# An antibody Fv against the RNA-binding protein KhpA

The target was KhpA from Bacillota, a small RNA-binding protein of the KH family; the sequence shown may be one domain of it. The binder was an antibody Fv, with heavy-chain residues marked H: and light-chain residues L:. Residues without a prefix belong to the target. Numbering runs sequentially along each chain shown.

Target sequence: MEKLVKTIATALVDNKEAVEVTSRQDKHTVIIEIKADSKDLGKIIGKEGKIAKAIRTITKAAAIKSGEKVVVDILQ

Starting binder, VH then VL: VH: QVQLVQSGAEVKKPGSSVKVSCKTSGGTSNYYDINWVRQAPGQGPEWMGRVFMSSLSTNYAQKFQGRITITADKSTSTAYMELSSLTSEDTAIYYCARVDFYRGGERLAYWGQGTLVTVSS VL: QSVLTQPPSASGTPGQRVTISCSGSSSNIGANDVNWYQHLPGTAPKLLMSSDDRRASGVPARFSGSKSGTSASLAISGLRSEDEADYYCASEDDDNDETVFGGGTKLTVL

Structures and binding effects alike were computed, not measured at the bench, and whether any of these designs really binds is unknown.

## The site

The binder sat over a mixed surface: helical residues including Leu41, Ile45, Arg56 and Lys60, the loop around Lys47 and Glu48, and a strand running from Lys69 to Ile74. Greasy patches lay beside charges of either sign. In the starting model, heavy CDR3 crossed the middle, heavy CDR1 and CDR2 covered the helix end and the Glu48 loop, and light CDR2 met the strand near Lys69 and Asp73. Each design below was compared with the incumbent, the best design so far.

## Heavy CDR3 and CDR2: the aromatic positions

With H:tyrosine 102 to phenylalanine, the predicted hold of the binder on the target tightened, and the edit was carried forward. H:Tyr102 lay in CDR3 against Ile45, Ile74 and Gln76, with backbone hydrogen bonds to Arg56 and Ile74. H:Phe102 kept all of these. The hydroxyl had no recorded partner, so shedding a polar group beside greasy side chains probably helped.

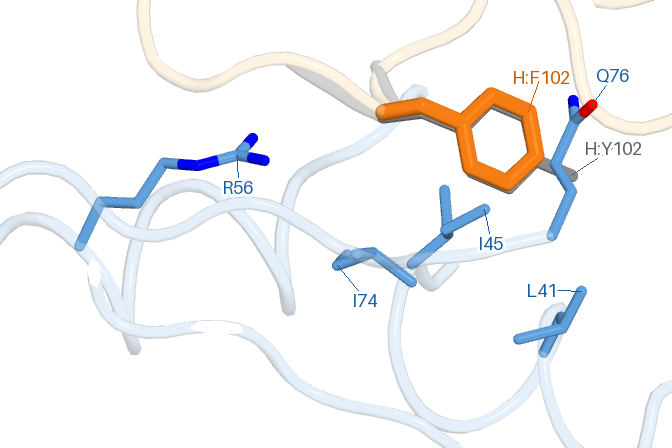
H:tyrosine 102 to phenylalanine, with the old side chain in gray, the new one in orange and target residues including Ile45, Ile74 and Gln76 in blue. The close-ups each come from a single predicted structure, whose polar contacts are dashed; the description keeps to bonds found in a majority of the models.

All told, the H:phenylalanine 52 to tyrosine variant was predicted to bind the target about as well as the incumbent, which stayed in place. This CDR2 side chain rested on Glu48 before and after the edit. Both residues offer an aromatic ring, which may be what mattered here.

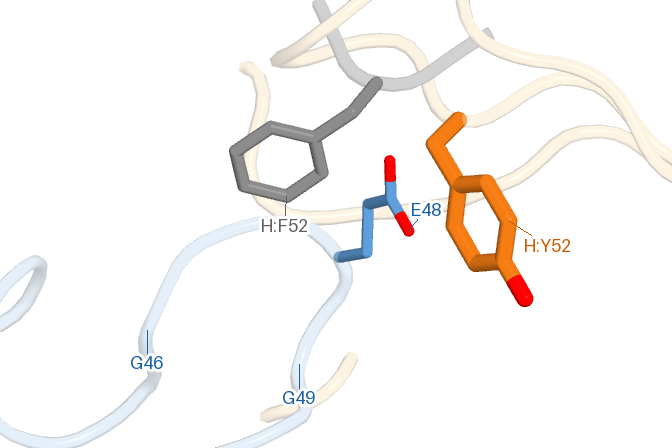
H:phenylalanine 52 to tyrosine, shown with Gly46, Glu48 and Gly49.

For binding to the target, H:phenylalanine 101 to leucine was predicted to be harmful, and it was dropped. H:Phe101 had covered Ile45, Glu48 and Gly49; H:Leu101 kept Ile45 and the backbone hydrogen bond to Arg56 but lost touch with the other two. The smaller side chain, lacking a ring, probably covered too little of the surface.

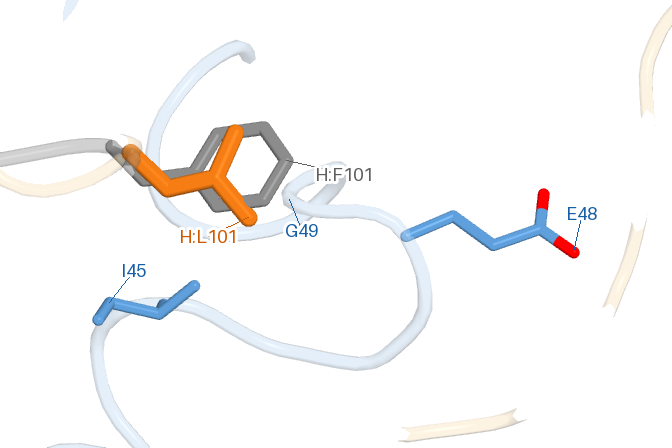
H:phenylalanine 101 to leucine, shown with Ile45, Glu48 and Gly49.

## Light CDR2 and heavy CDR1

With L:arginine 54 to glutamine, the binder's predicted hold on the target loosened, and the incumbent stood. L:Arg54 had formed a salt bridge with Asp73, though it also sat near the like-charged Arg24. L:Gln54 made only marginal contact with Asp26, Thr29 and Val71. Losing the charge pairing with Asp73 likely outweighed any relief from the repulsion.

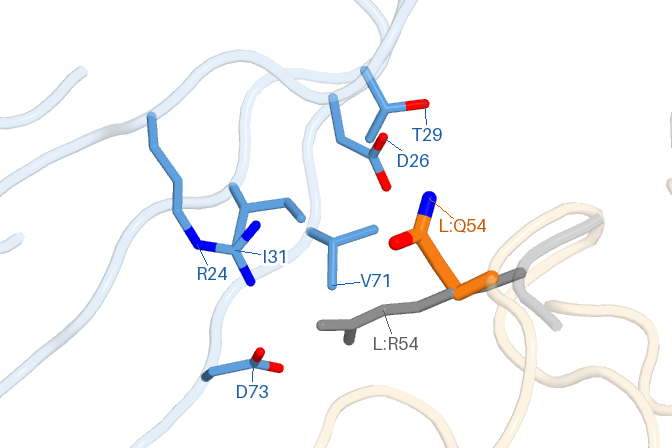
L:arginine 54 to glutamine, shown with Arg24, Val71, Asp73 and neighboring target residues.

All told, the H:serine 29 to alanine variant was predicted to bind the target no differently, to within a small margin, and was not adopted. This CDR1 residue had no steady contact with the target in either form. H:Ser55 gained packing against Glu48, without a visible benefit. An edit away from the contact surface would be expected to matter little.

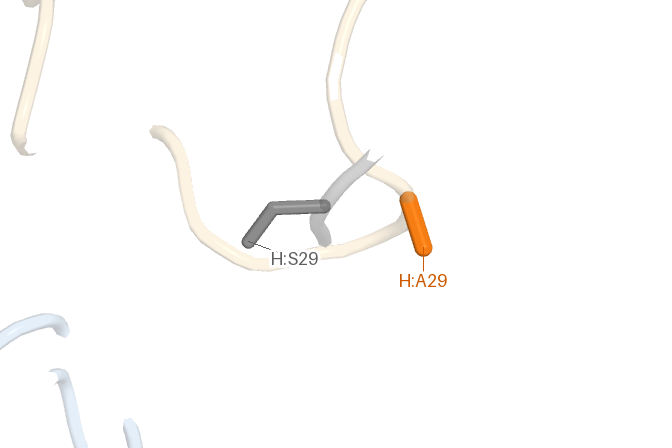
H:serine 29 to alanine, with the old binder laid onto the new pose and no target residue close enough to be drawn.

## The tip of heavy CDR3

For binding to the target, H:glycine 104 to arginine was predicted to be severely harmful, and it was rejected. H:Gly104 had made backbone hydrogen bonds to Val72 and Asp73. With arginine these disappeared, and the new side chain lay against Arg56. Placing two positive charges together is a likely part of the cost.

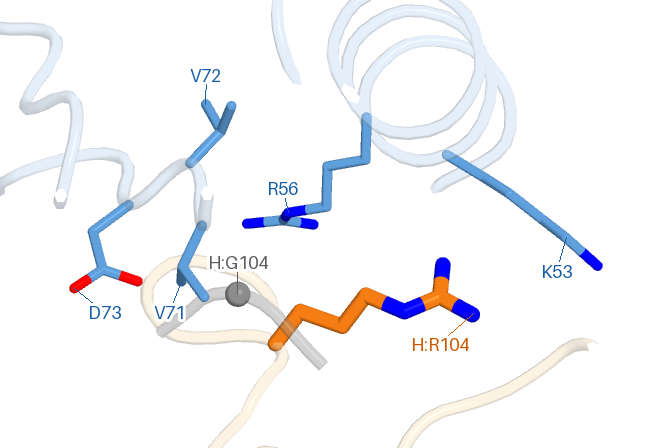
H:glycine 104 to arginine, shown with Lys53, Arg56, Val71, Val72 and Asp73.

With H:phenylalanine 102 to methionine, the modelled grip on the target loosened, so phenylalanine stayed. The backbone hydrogen bonds to Arg56 and Ile74 survived, but the side chain now packed only on Ile74, having left Ile45 and Gln76. Methionine's flexible chain may have settled less well here than the rigid ring.

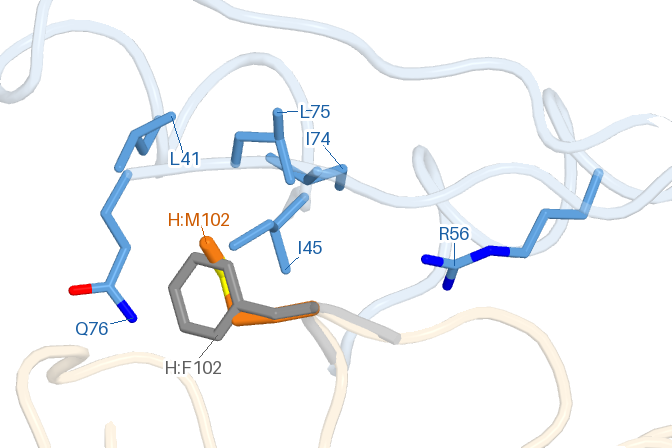
H:phenylalanine 102 to methionine, shown with Leu41, Ile45, Arg56, Ile74 and nearby target residues.

All told, the H:glycine 104 to aspartate variant was predicted to bind the target much more strongly, and it became the incumbent. H:Asp104 formed salt bridges with Arg56 and Lys60, and its side chain hydrogen-bonded to the backbone of Val72. The backbone hydrogen bond to Asp73 remained, while the backbone pairing with Val72 was lost. A negative charge facing two positive ones is the likely source of the gain.

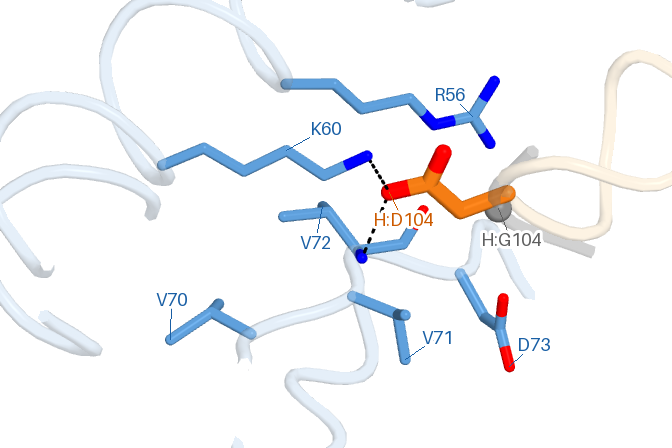
H:glycine 104 to aspartate, shown with Arg56, Lys60, Val72, Asp73 and neighboring strand residues.

## Heavy CDR2 with its neighbors

For binding to the target, H:phenylalanine 52 to tyrosine together with H:phenylalanine 102 to leucine was predicted to be beneficial, and the pair was carried forward. H:Tyr52 still rested on Glu48. H:Leu102 kept its backbone hydrogen bonds and its packing on Ile74 and Gln76, but gave up Leu41 and Ile45. Elsewhere H:Ser54 reached Lys47, H:Arg103 reached Asp73, and L:Ser51 hydrogen-bonded to Lys69. Those new contacts may have helped, but the result cannot be divided between the edits.

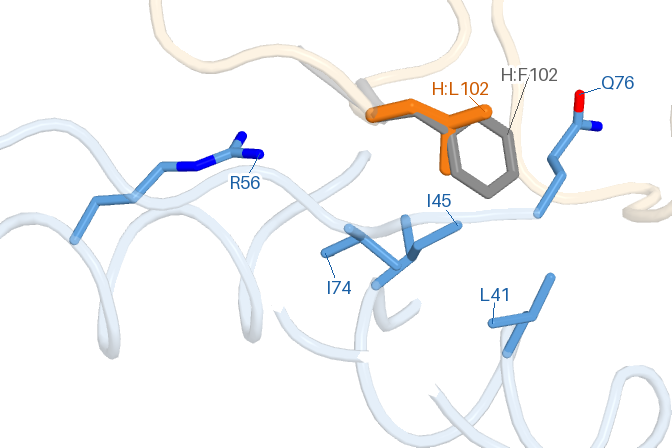
H:phenylalanine 102 to leucine, shown with Leu41, Ile45, Arg56, Ile74 and Gln76.

With H:tyrosine 31 to aspartate and H:tyrosine 52 to aspartate, the predicted hold on the target was essentially unchanged, and the tyrosines were kept. H:Asp31 touched only Gly42, where H:Tyr31 had also covered Ile45, Gly46 and Lys47. H:Asp52 hydrogen-bonded to the backbone of Glu48, while H:Ser54 and H:Ser55 lost contacts with that loop. Negative charge near Lys47 may have offset the lost packing; the separate effects are unknown.

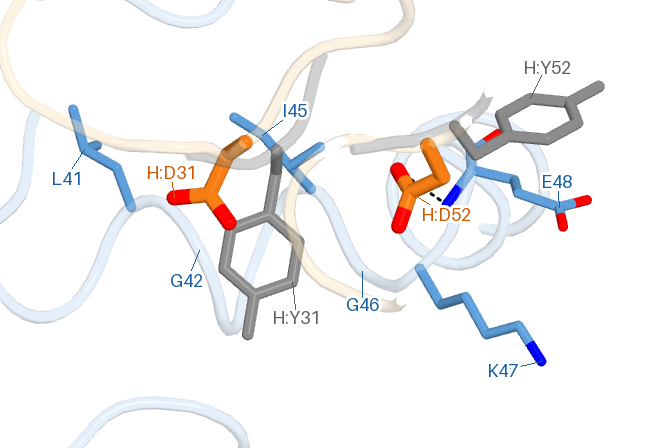
H:tyrosine 31 to aspartate and H:tyrosine 52 to aspartate, shown with Gly42, Ile45, Lys47, Glu48 and nearby target residues.

All told, the H:tyrosine 52 to leucine variant was predicted to bind the target more weakly, and the incumbent remained. H:Leu52 packed on Glu48 and also on Lys47, yet H:Ser54 lost its contacts with both residues and H:Ser55 lost its packing on Glu48. Leucine offers neither a ring nor a polar group, which may suit this charged loop poorly.

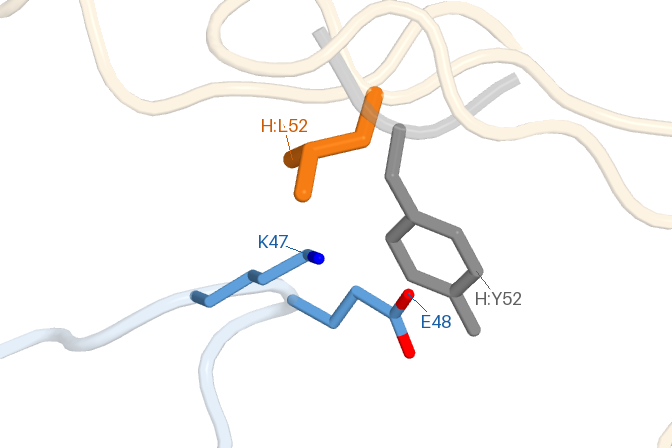
H:tyrosine 52 to leucine, shown with Lys47 and Glu48.

For binding to the target, H:tyrosine 52 to arginine was predicted to be severely harmful, and it was set aside. H:Arg52 did form a salt bridge with Glu48, but the H:Ser54 and H:Ser55 contacts were lost as they had been with leucine. The added positive charge near Lys47 may have cost more than the salt bridge returned.

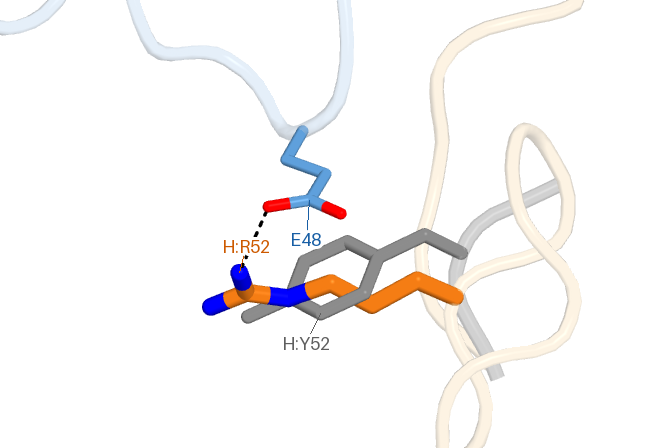
H:tyrosine 52 to arginine, shown with Glu48.

## Heavy CDR1 and the CDR3 charges

With H:threonine 28 to glycine, the predicted hold on the target was about the same, and threonine stayed. H:Thr28 had hydrogen-bonded to Gln76, whereas H:Gly28 scarcely reached it. That polar contact at the edge of CDR1 therefore probably contributed little.

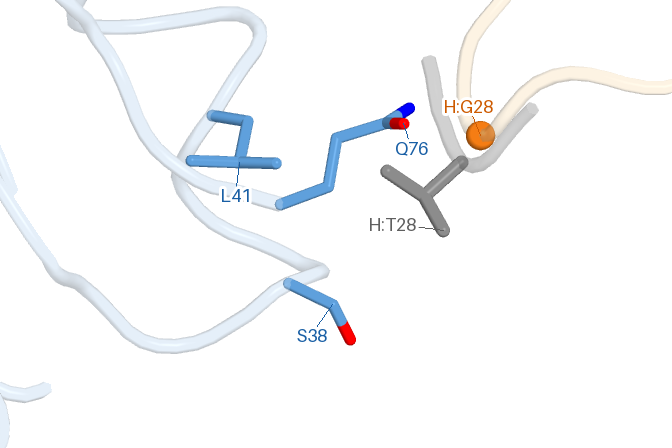
H:threonine 28 to glycine, shown with Ser38, Leu41 and Gln76.

All told, the H:aspartate 104 to glycine variant was predicted to bind the target much more weakly, and aspartate was retained. The salt bridges with Arg56 and Lys60 vanished, although the backbone hydrogen bonds to Val72 and Asp73 were present. L:Asp52 gained a salt bridge with Lys69, and L:Arg54 lost its packing on Val71. The missing negative charge at position 104 is the likeliest reason for the drop.

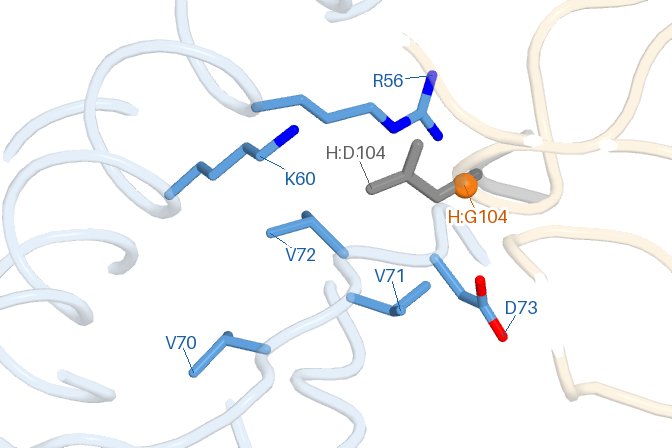
H:aspartate 104 to glycine, shown with Arg56, Lys60, Val72, Asp73 and neighboring strand residues.

For binding to the target, H:arginine 103 to aspartate was predicted to be harmful, and arginine was kept. H:Arg103 had packed on Asp73; H:Asp103 instead brought a like charge close to it. H:Tyr31 shifted toward Leu41 and Gly42, leaving Gly46 and Lys47. Repulsion from Asp73 is a plausible cause.

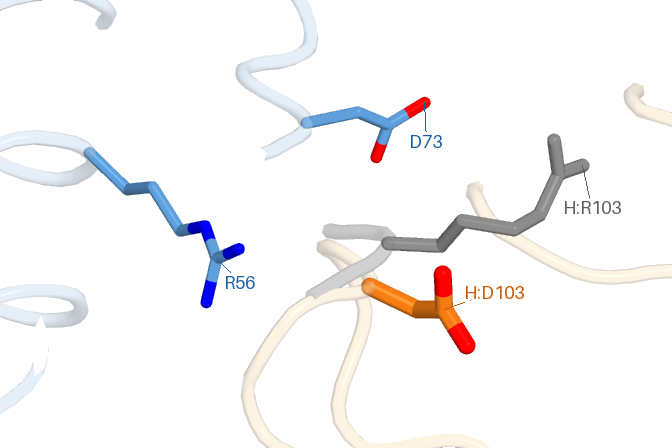
H:arginine 103 to aspartate, shown with Arg56 and Asp73.

## The interface edges and position 102

With L:serine 51 to alanine, the predicted hold on the target was practically unchanged, and the edit was not taken up. The side-chain hydrogen bond to Lys69 went, but the backbone one stayed. The remaining bond may have been enough at this position.

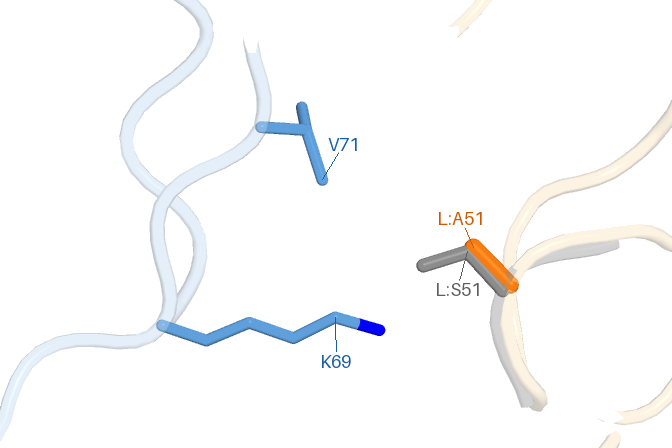
L:serine 51 to alanine, shown with Lys69 and Val71.

All told, the H:serine 57 to glycine variant was predicted to bind the target no differently in any clear way, and serine remained. Its hydrogen bond to Glu48 was lost, while L:Arg55 no longer sat close to the like-charged Lys27. The serine contact was probably of minor value.

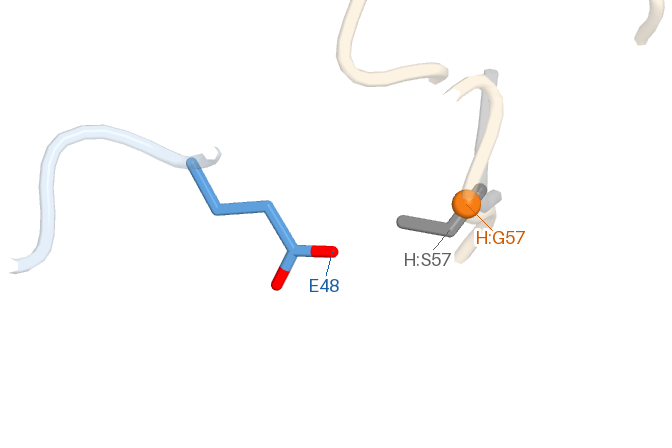
H:serine 57 to glycine, shown with Glu48.

For binding to the target, H:glycine 27 to threonine together with H:leucine 102 to isoleucine was predicted to be harmful, and neither edit was kept. H:Ile102 retained every contact listed for H:Leu102, while position 27 lost only a marginal touch on Gln76. The contacts do not explain the decline. Isoleucine's different branching may have fitted less well, but the edits were not tested apart.

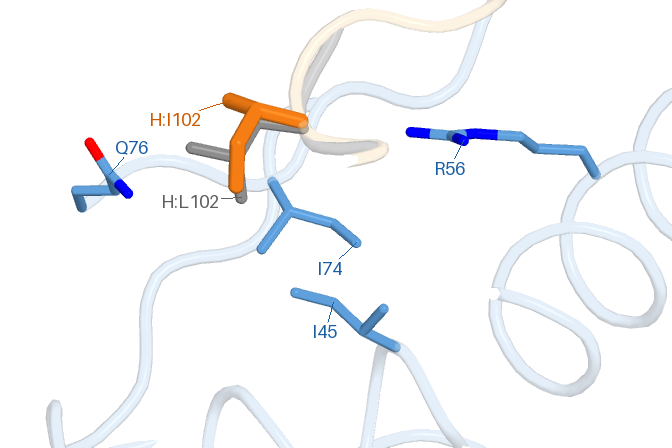
H:leucine 102 to isoleucine, shown with Ile45, Arg56, Ile74 and Gln76.

## The final design

The best design was the incumbent carrying H:Tyr52, H:Leu102 and H:Asp104, predicted to bind much more strongly than the starting binder.

Final binder, VH then VL: VH: QVQLVQSGAEVKKPGSSVKVSCKTSGGTSNYYDINWVRQAPGQGPEWMGRVYMSSLSTNYAQKFQGRITITADKSTSTAYMELSSLTSEDTAIYYCARVDFLRDGERLAYWGQGTLVTVSS VL: QSVLTQPPSASGTPGQRVTISCSGSSSNIGANDVNWYQHLPGTAPKLLMSSDDRRASGVPARFSGSKSGTSASLAISGLRSEDEADYYCASEDDDNDETVFGGGTKLTVL

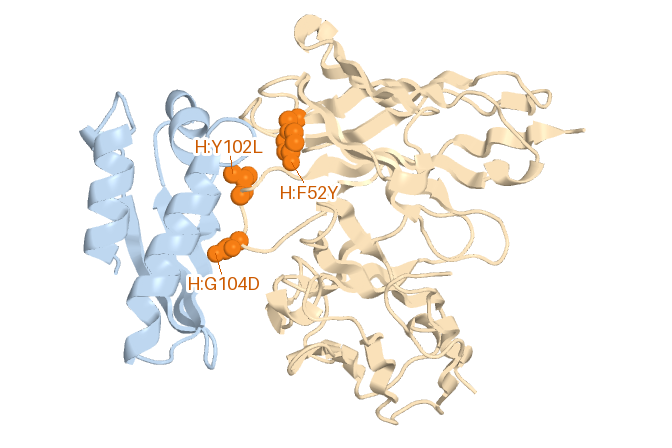
The whole final complex, with the target in pale blue, the binder in pale orange and the side chains that differ from the start as orange spheres.

## What this target wants from a binder

The predictions favored, above all, a negative charge at H:104, facing Arg56 and Lys60. Aspartate was far better than glycine in either direction of exchange, and arginine was far worse than glycine. Nearby, the opposite charge suited Asp73: L:Arg54 outperformed glutamine, and H:Arg103 outperformed aspartate.

The greasy surface favored a large aromatic at H:101, where leucine fell short. At H:102, phenylalanine beat tyrosine and methionine. Leucine did well there alongside H:Tyr52, and isoleucine did poorly alongside H:Thr27, so the ranking of those two remains less certain. At H:52, phenylalanine and tyrosine were interchangeable when tested alone, while leucine and especially arginine were disfavored. Aspartate was tolerated there only in company with H:Asp31, so its own effect is unknown.

The small polar contacts at H:28, H:57 and the L:51 side chain appeared dispensable one at a time; losing them together was not tested. The predictions advise matching charge to Arg56, Lys60 and Asp73 first, keeping aromatic cover over Ile45 and Glu48, and avoiding positive charge at H:52 or H:104, even where a salt bridge seems to be on offer.